Scientist: The surface this nanobody covers, on a BON domain-containing protein from Burkholderiaceae, centres on a helix, a strand and the loop between them.

Target sequence: MKSDEQLKRDVEEELAADPAIHGSLWRVRVVNAVVELSGHPTSYASKLAAERAVQRVSGVRALVSELDVRLPDGERRDDLELAQAVRSILHWTVGTHGDAIHAQVEHGWVTLTGRVDWAYQSHVALRAISQMRGVLGVSDRIEILGDVGADEIGTNTRSVTSRSTMVQIRPAPSPSCEIEASSGNSSPLARRP

Starting nanobody: QVQLQESGGGLVQAGGSLRLSCAASGSILSFNEMGWYRQAPGKLRELVAAIGSSGGTFYADSVKGRFTISRDNAKNTVYLQMNSLKAEDTAVYYCNAQIQLRRKRVLYWGQGTQVTVSS

The two are predicted to dock like this:
Amino acid sequence: MKSDEQLKRDVEEELAADPAIHGSLWRVRVVNAVVELSGHPTSYASKLAAERAVQRVSGVRALVSELDVRLPDGERRDDLELAQAVRSILHWTVGTHGDAIHAQVEHGWVTLTGRVDWAYQSHVALRAISQMRGVLGVSDRIEILGDVGADEIGTNTRSVTSRSTMVQIRPAPSPSCEIEASSGNSSPLARRP
Amino acid sequence: QVQLQESGGGLVQAGGSLRLSCAASGSILSFNEMGWYRQAPGKLRELVAAIGSSGGTFYADSVKGRFTISRDNAKNTVYLQMNSLKAEDTAVYYCNAQIQLRRKRVLYWGQGTQVTVSS
């Protein structure tokens, strides 16, 4: 049994020790083992890493995460540039299966829709996009057509599954396949979906 | 207030099976994800398995092929079927549920249920 004071120290220690966590104005408040976390991570990947750090601390009853990603000036992208980069990442990470995944970008927030046969396809795509420069958030609305959920009510219908960002609970992998958005060429706007 | 109540833990011999369940109460919002974490003595809490609202699943490498997660959306309940149990599966198992709001993510954990695997 940990006190709220000890939980706060444990959370702060985990946040400070994780090299993937970058940002400013971090605040940790603990009341009745509920951790409230706010701050300005410098990337979406750092936001996820910070949330994951709290998840590693035993004794946390709930985490309320109000992290607001603040990109460095050199990492900002307009939505059209980001959409181009997302399509490129999808092409390189899931190949021809990436044609079934569509991305919409609004104010740095990426929404993924479409249909894939296997959960790993959406997992790969989601993970790659969460590591991209310029991303402020990701919403996964990809439908997985392969398996029907075990708790489907008496129907043999394929279910629509959405994936959460829970797949980023583990630390970010060493990215050898990180495809930066080097599409700073000015021409692609006319080909947007 | 959201409350998560785990059940189904206990003592089991190696090679045996247990089924954990976790019922969520106190929220009318759909959880984006529910899952199970575990914590062995002296170790950090680790994700074991997770399942999305429409059935997408994740498993830690150490449990793939042996554990199966499922959920009953009508009951706001998540299950973990644990087969071929090993001594290293001994841990406190915590139910987890997550809600994603626009600017806020809220994660909940239960109080845990002990699973002990003996030889």

Numbering runs sequentially along each chain, with no antibody scheme. How do the two meet?

Colleague: All the structures and binding effects here are computed, not measured. The binder's CDR3 runs along the target's strand, with R105 and L107 making backbone hydrogen bonds to S65 and L63, while framework W109 bonds to the backbone of R61. Binder K104 and R105 form salt bridges with target E66 and E51. From the framework, Y37 hydrogen-bonds to target Q55, and R45 to the backbone of V57 and V60.

Scientist: What does K104H do in CDR3?

Colleague: It is predicted to leave binding about the same. Lysine rests against target V64 and E66, whereas histidine, shorter and mostly neutral, keeps only the E66 contact, without the salt bridge. The pose shifts and binder R103 gains a backbone hydrogen bond to target K47, which may compensate. The starting design remains the parent, on which each change is made.

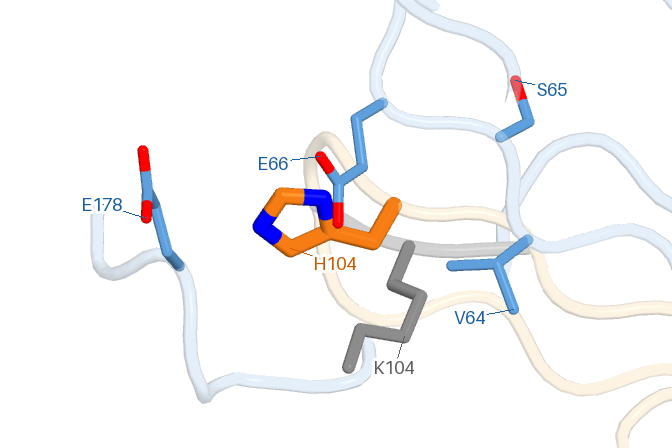
K104H near target V64, S65 and E66, with the old side chain gray, the new one orange and target residues blue. The close-ups each come from a single predicted structure, whose polar contacts are dashed; some don't hold up in repeat predictions, and the text doesn't count them.

Scientist: And N32K, in CDR1?

Colleague: This variant is about as likely to bind, by the model. Asparagine has no lasting contact, and lysine only grazes target D140. As the binder shifts, its Y37 settles against Q55, but R45 loses its bond to V60 and W109 its packing against R61. The change is not kept.

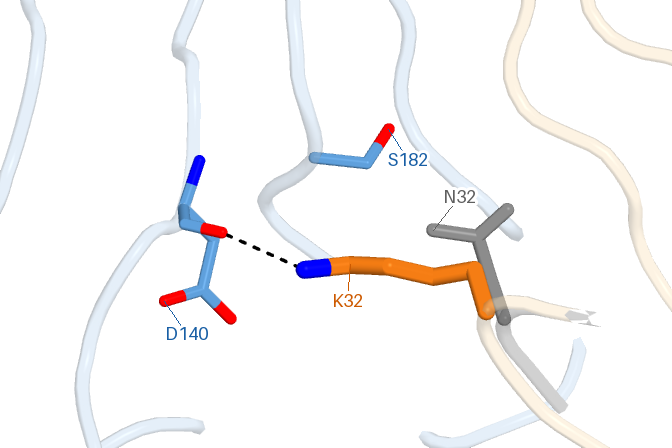
N32K with target D140 and S182.

Scientist: What about V106R, in CDR3?

Colleague: That is predicted to destabilize the complex. Valine lies against target V64, while the arginine variant cannot be placed reliably. A compact, nonpolar side chain that favors strands probably suits this spot better than a long, charged one.

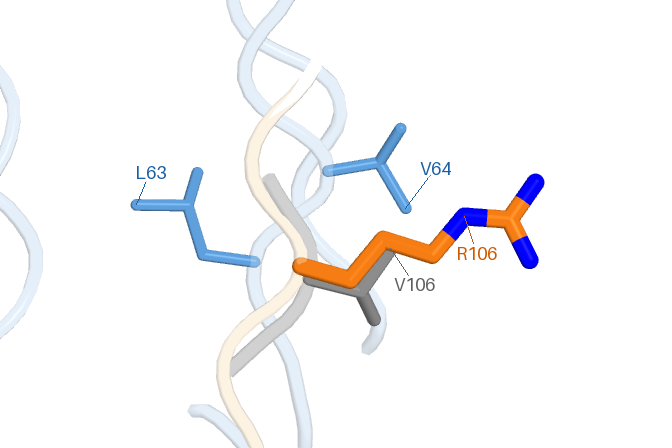
V106R beside target L63 and V64.

Scientist: How does N96K fare, at the base of CDR3?

Colleague: Predicted stability hardly moves. Asparagine makes no consistent contact, and lysine just brushes target Q55 in a different pose. The parent stays.

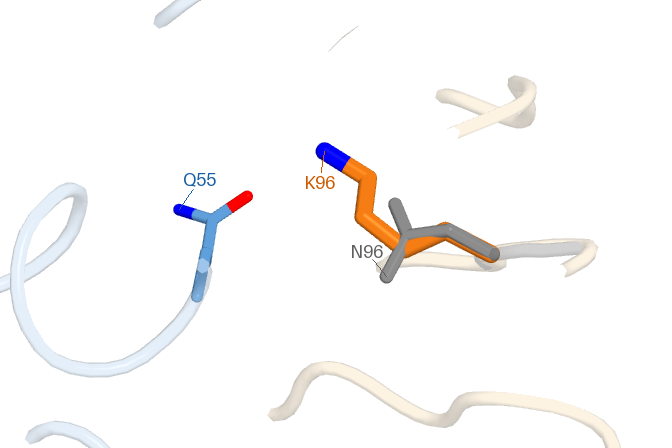
N96K near target Q55, with the old binder laid onto the new pose.

Scientist: What happens with R105A?

Colleague: It is predicted neither to strengthen nor to weaken binding, and is not kept. Alanine gives up arginine's packing and salt bridge with target E51 but, in a shifted pose, retains the backbone bond to S65. That suggests the salt bridge is dispensable.

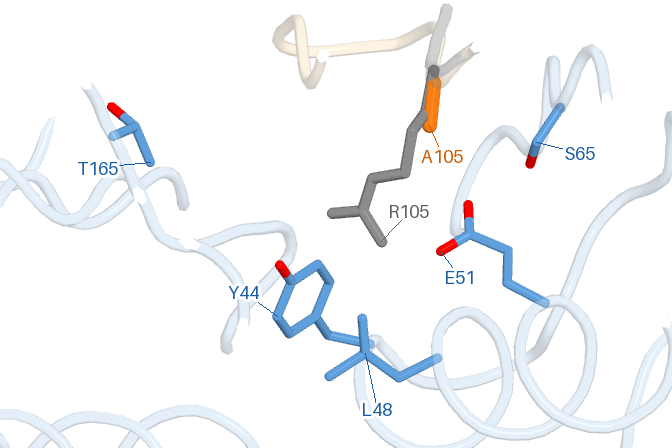
R105A among target Y44, L48, E51 and S65.

Scientist: And G55N, in CDR2?

Colleague: By the model, binding is about as likely as before. Glycine has no regular partner, and asparagine only skims target D151 as the pose shifts. The parent is unchanged.

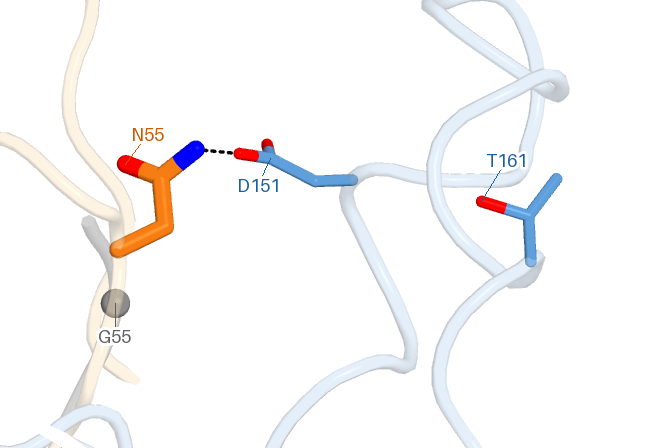
G55N with target D151 and T161.

Scientist: What does N32F give?

Colleague: A variant less likely to bind, by the model. No dependable pose emerges, and asparagine has no stable contact to lose, so contacts don't explain it. Since lysine is tolerated here, the aromatic ring might disturb CDR1 itself.

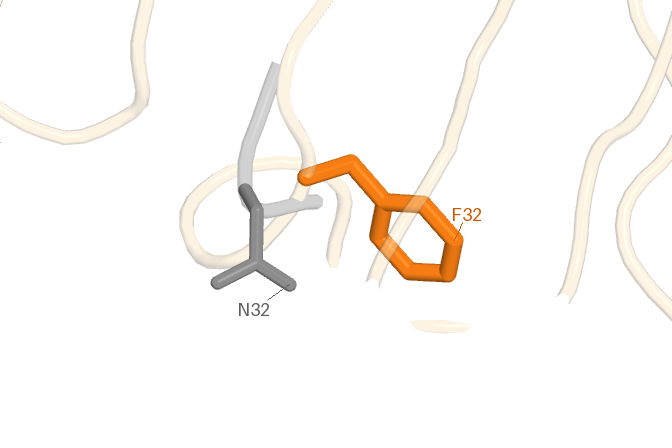
N32F, with the variant laid onto the parent's pose and no target residue close enough to draw.

Scientist: How about R102Y, in CDR3?

Colleague: The complex is predicted to be about equally stable. The pose shifts, but tyrosine, like arginine, only glances off the target's W109, a different residue from the binder's W109. Arginine stays.

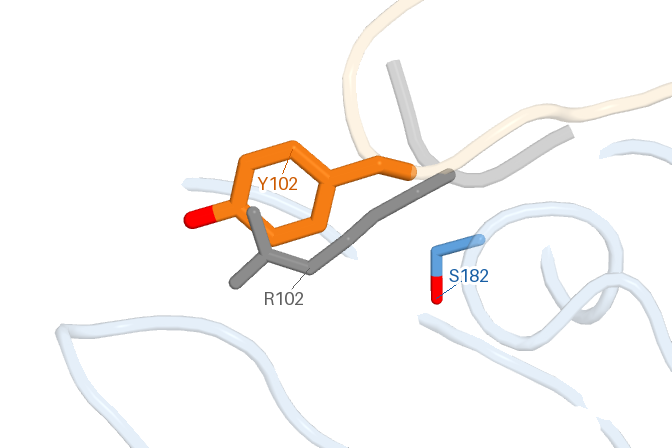
R102Y near target S182.

Scientist: And R105D?

Colleague: It is predicted to weaken binding sharply. Where arginine pairs with target E51 and bonds through its backbone to S65, aspartate leaves no trustworthy pose. Alanine is tolerated, so losing the salt bridge is unlikely to be the whole cause. Aspartate probably repels E51, and it is also a poor strand former.

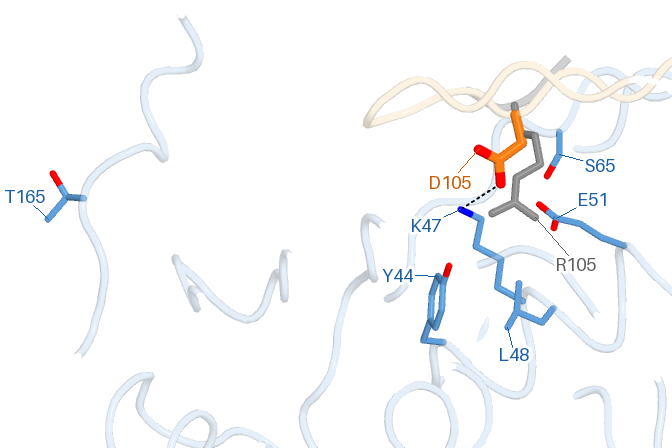
R105D among target Y44, K47, E51 and S65.

Scientist: What comes of R102M?

Colleague: Predicted binding is essentially unchanged, so it is not kept. Methionine loses arginine's faint contact with target W109. In the shifted pose, binder F58 meets target H123, while binder W109 stops packing against R61.

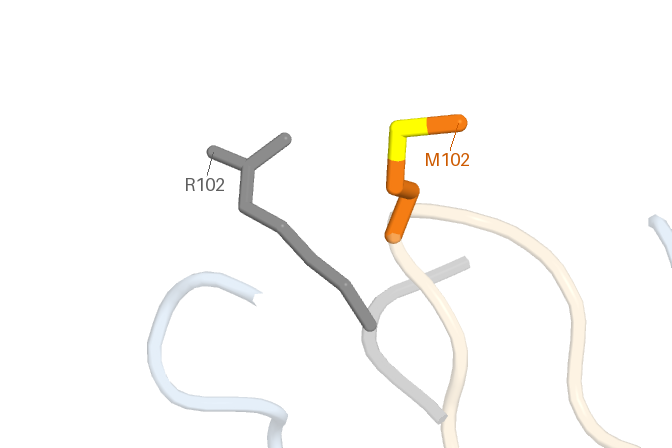
R102M, with no target residue close enough to draw.

Scientist: And R102W?

Colleague: It is no more or less likely to bind, by the model. The pose shifts, and tryptophan grazes target W109 much as arginine does. Charged, aromatic and flexible nonpolar side chains all fare alike, suggesting this position contributes little. The parent stays.

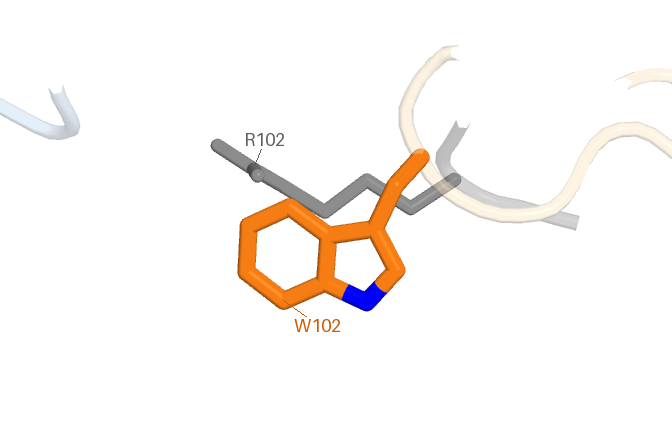
R102W, with no target residue near enough to show.

Scientist: What does S54N do in CDR2?

Colleague: It is predicted to stabilize the complex greatly. Serine has no persistent contact, but asparagine hydrogen-bonds to the backbone of target I142 and to R192. Its amide reaches farther and can both donate and accept hydrogen bonds, plausibly giving an anchor away from the CDR3 strand. The pose shifts and binder W109 loses its packing against R61, yet this variant becomes the parent.

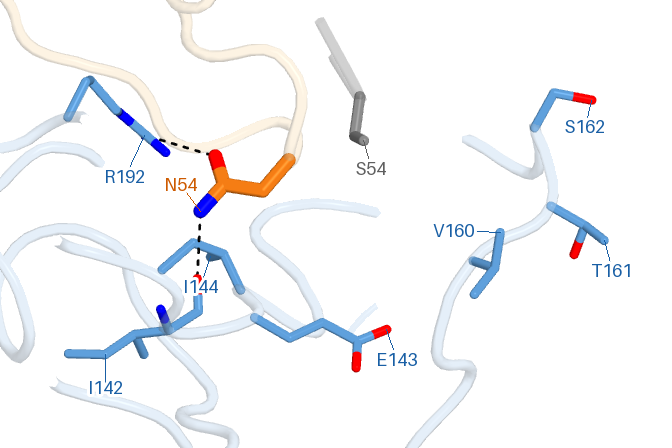
S54N with target I142, I144 and R192.

Scientist: On that parent, what about Q98I in CDR3?

Colleague: The variant is far less likely to bind, by the model. Neither glutamine nor isoleucine holds a contact with the target. The pose shifts, binder E33 meets target M166, and R105 loses its packing against E51. That hardly accounts for so large a drop, especially as R105A is tolerated. Glutamine may help shape CDR3, and it stays.

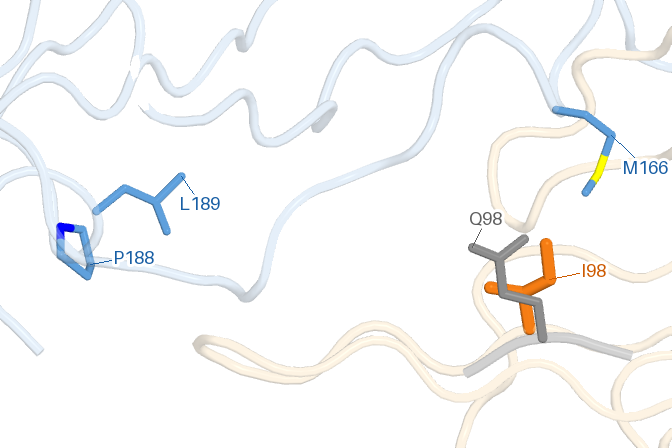
Q98I near target M166, P188 and L189.

Scientist: And N54V?

Colleague: This change is predicted to weaken binding. The hydrogen bonds to target I142 and R192 disappear, and valine finds no lasting partner in a different pose. Its side chain cannot hydrogen-bond, which supports the idea that the amide matters. Asparagine stays.

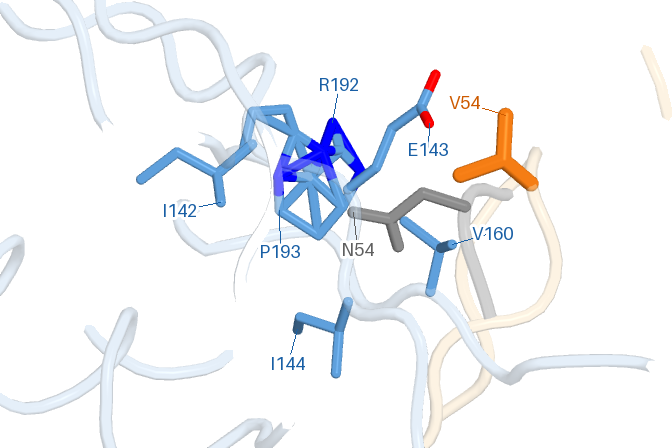
N54V with target I142, I144 and R192.

Scientist: How does L107F fare in CDR3?

Colleague: It is predicted to strengthen binding. Phenylalanine keeps leucine's contacts with target Q55 and L63, including the backbone bond, and also reaches E51. The broader ring probably fills the space between helix and strand better, though the pose differs too, so local packing may not be the only cause. This becomes the parent.

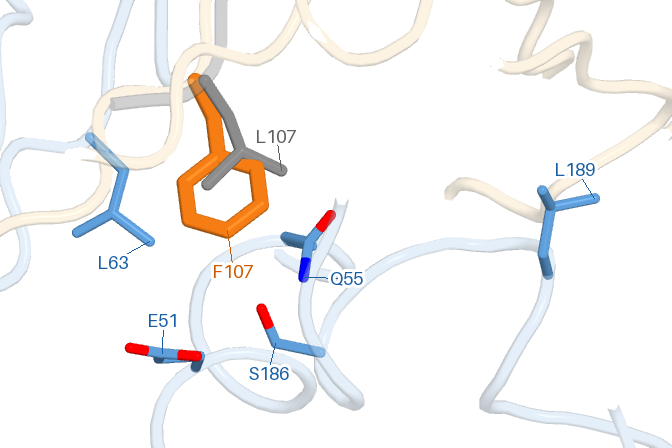
L107F against target E51, Q55 and L63.

Scientist: And Q100E, also in CDR3?

Colleague: Predicted stability stays about level. Glutamine has no consistent contact, and glutamate only brushes target W109 in a shifted pose. The change is not kept.

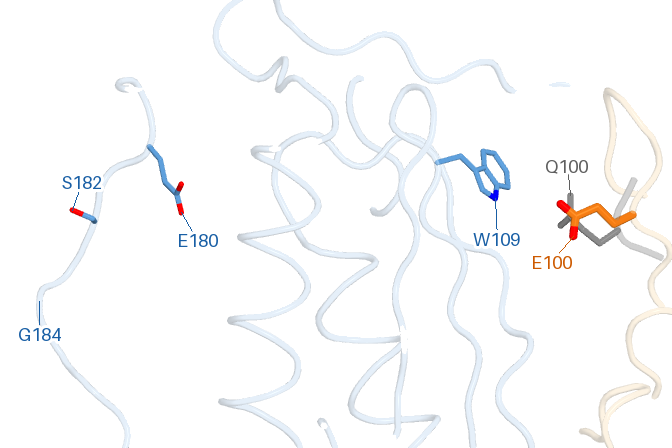
Q100E near target W109, E180 and S182.

Scientist: Which design is best overall?

Colleague: The one carrying S54N and L107F. It is far more likely to bind than the starting design, by the model, although confidence in its interface is only moderate.

Final sequence: QVQLQESGGGLVQAGGSLRLSCAASGSILSFNEMGWYRQAPGKLRELVAAIGSNGGTFYADSVKGRFTISRDNAKNTVYLQMNSLKAEDTAVYYCNAQIQLRRKRVFYWGQGTQVTVSS

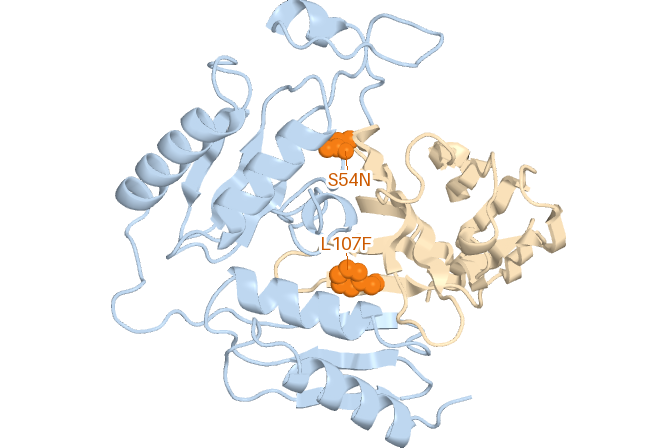
The final complex, with the target pale blue, the binder pale orange and the changed side chains as orange spheres.

Scientist: So what does this target want from a binder?

Colleague: The predictions favor a strand that pairs with the target's backbone at R61, L63 and S65, through binder positions 109, 107 and 105. Along it, they favor compact, nonpolar valine at 106 against target V64, and an aromatic ring at 107 against E51, Q55 and L63. In CDR2 they favor an amide at 54, whose bond to the backbone of target I142 persists in the final design, though the one to R192 does not.

The final model also has binder Y37, R45 and W109 holding the target's Q55 to V60 region, and F58 against target H123, L189 and R192, but no variant tests those binder positions. The salt bridges from binder 104 and 105 each look dispensable, and 102 accepts varied side chains. The predictions argue against aspartate at 105 and isoleucine at 98 most strongly, and also against arginine at 106, valine at 54 and phenylalanine at 32.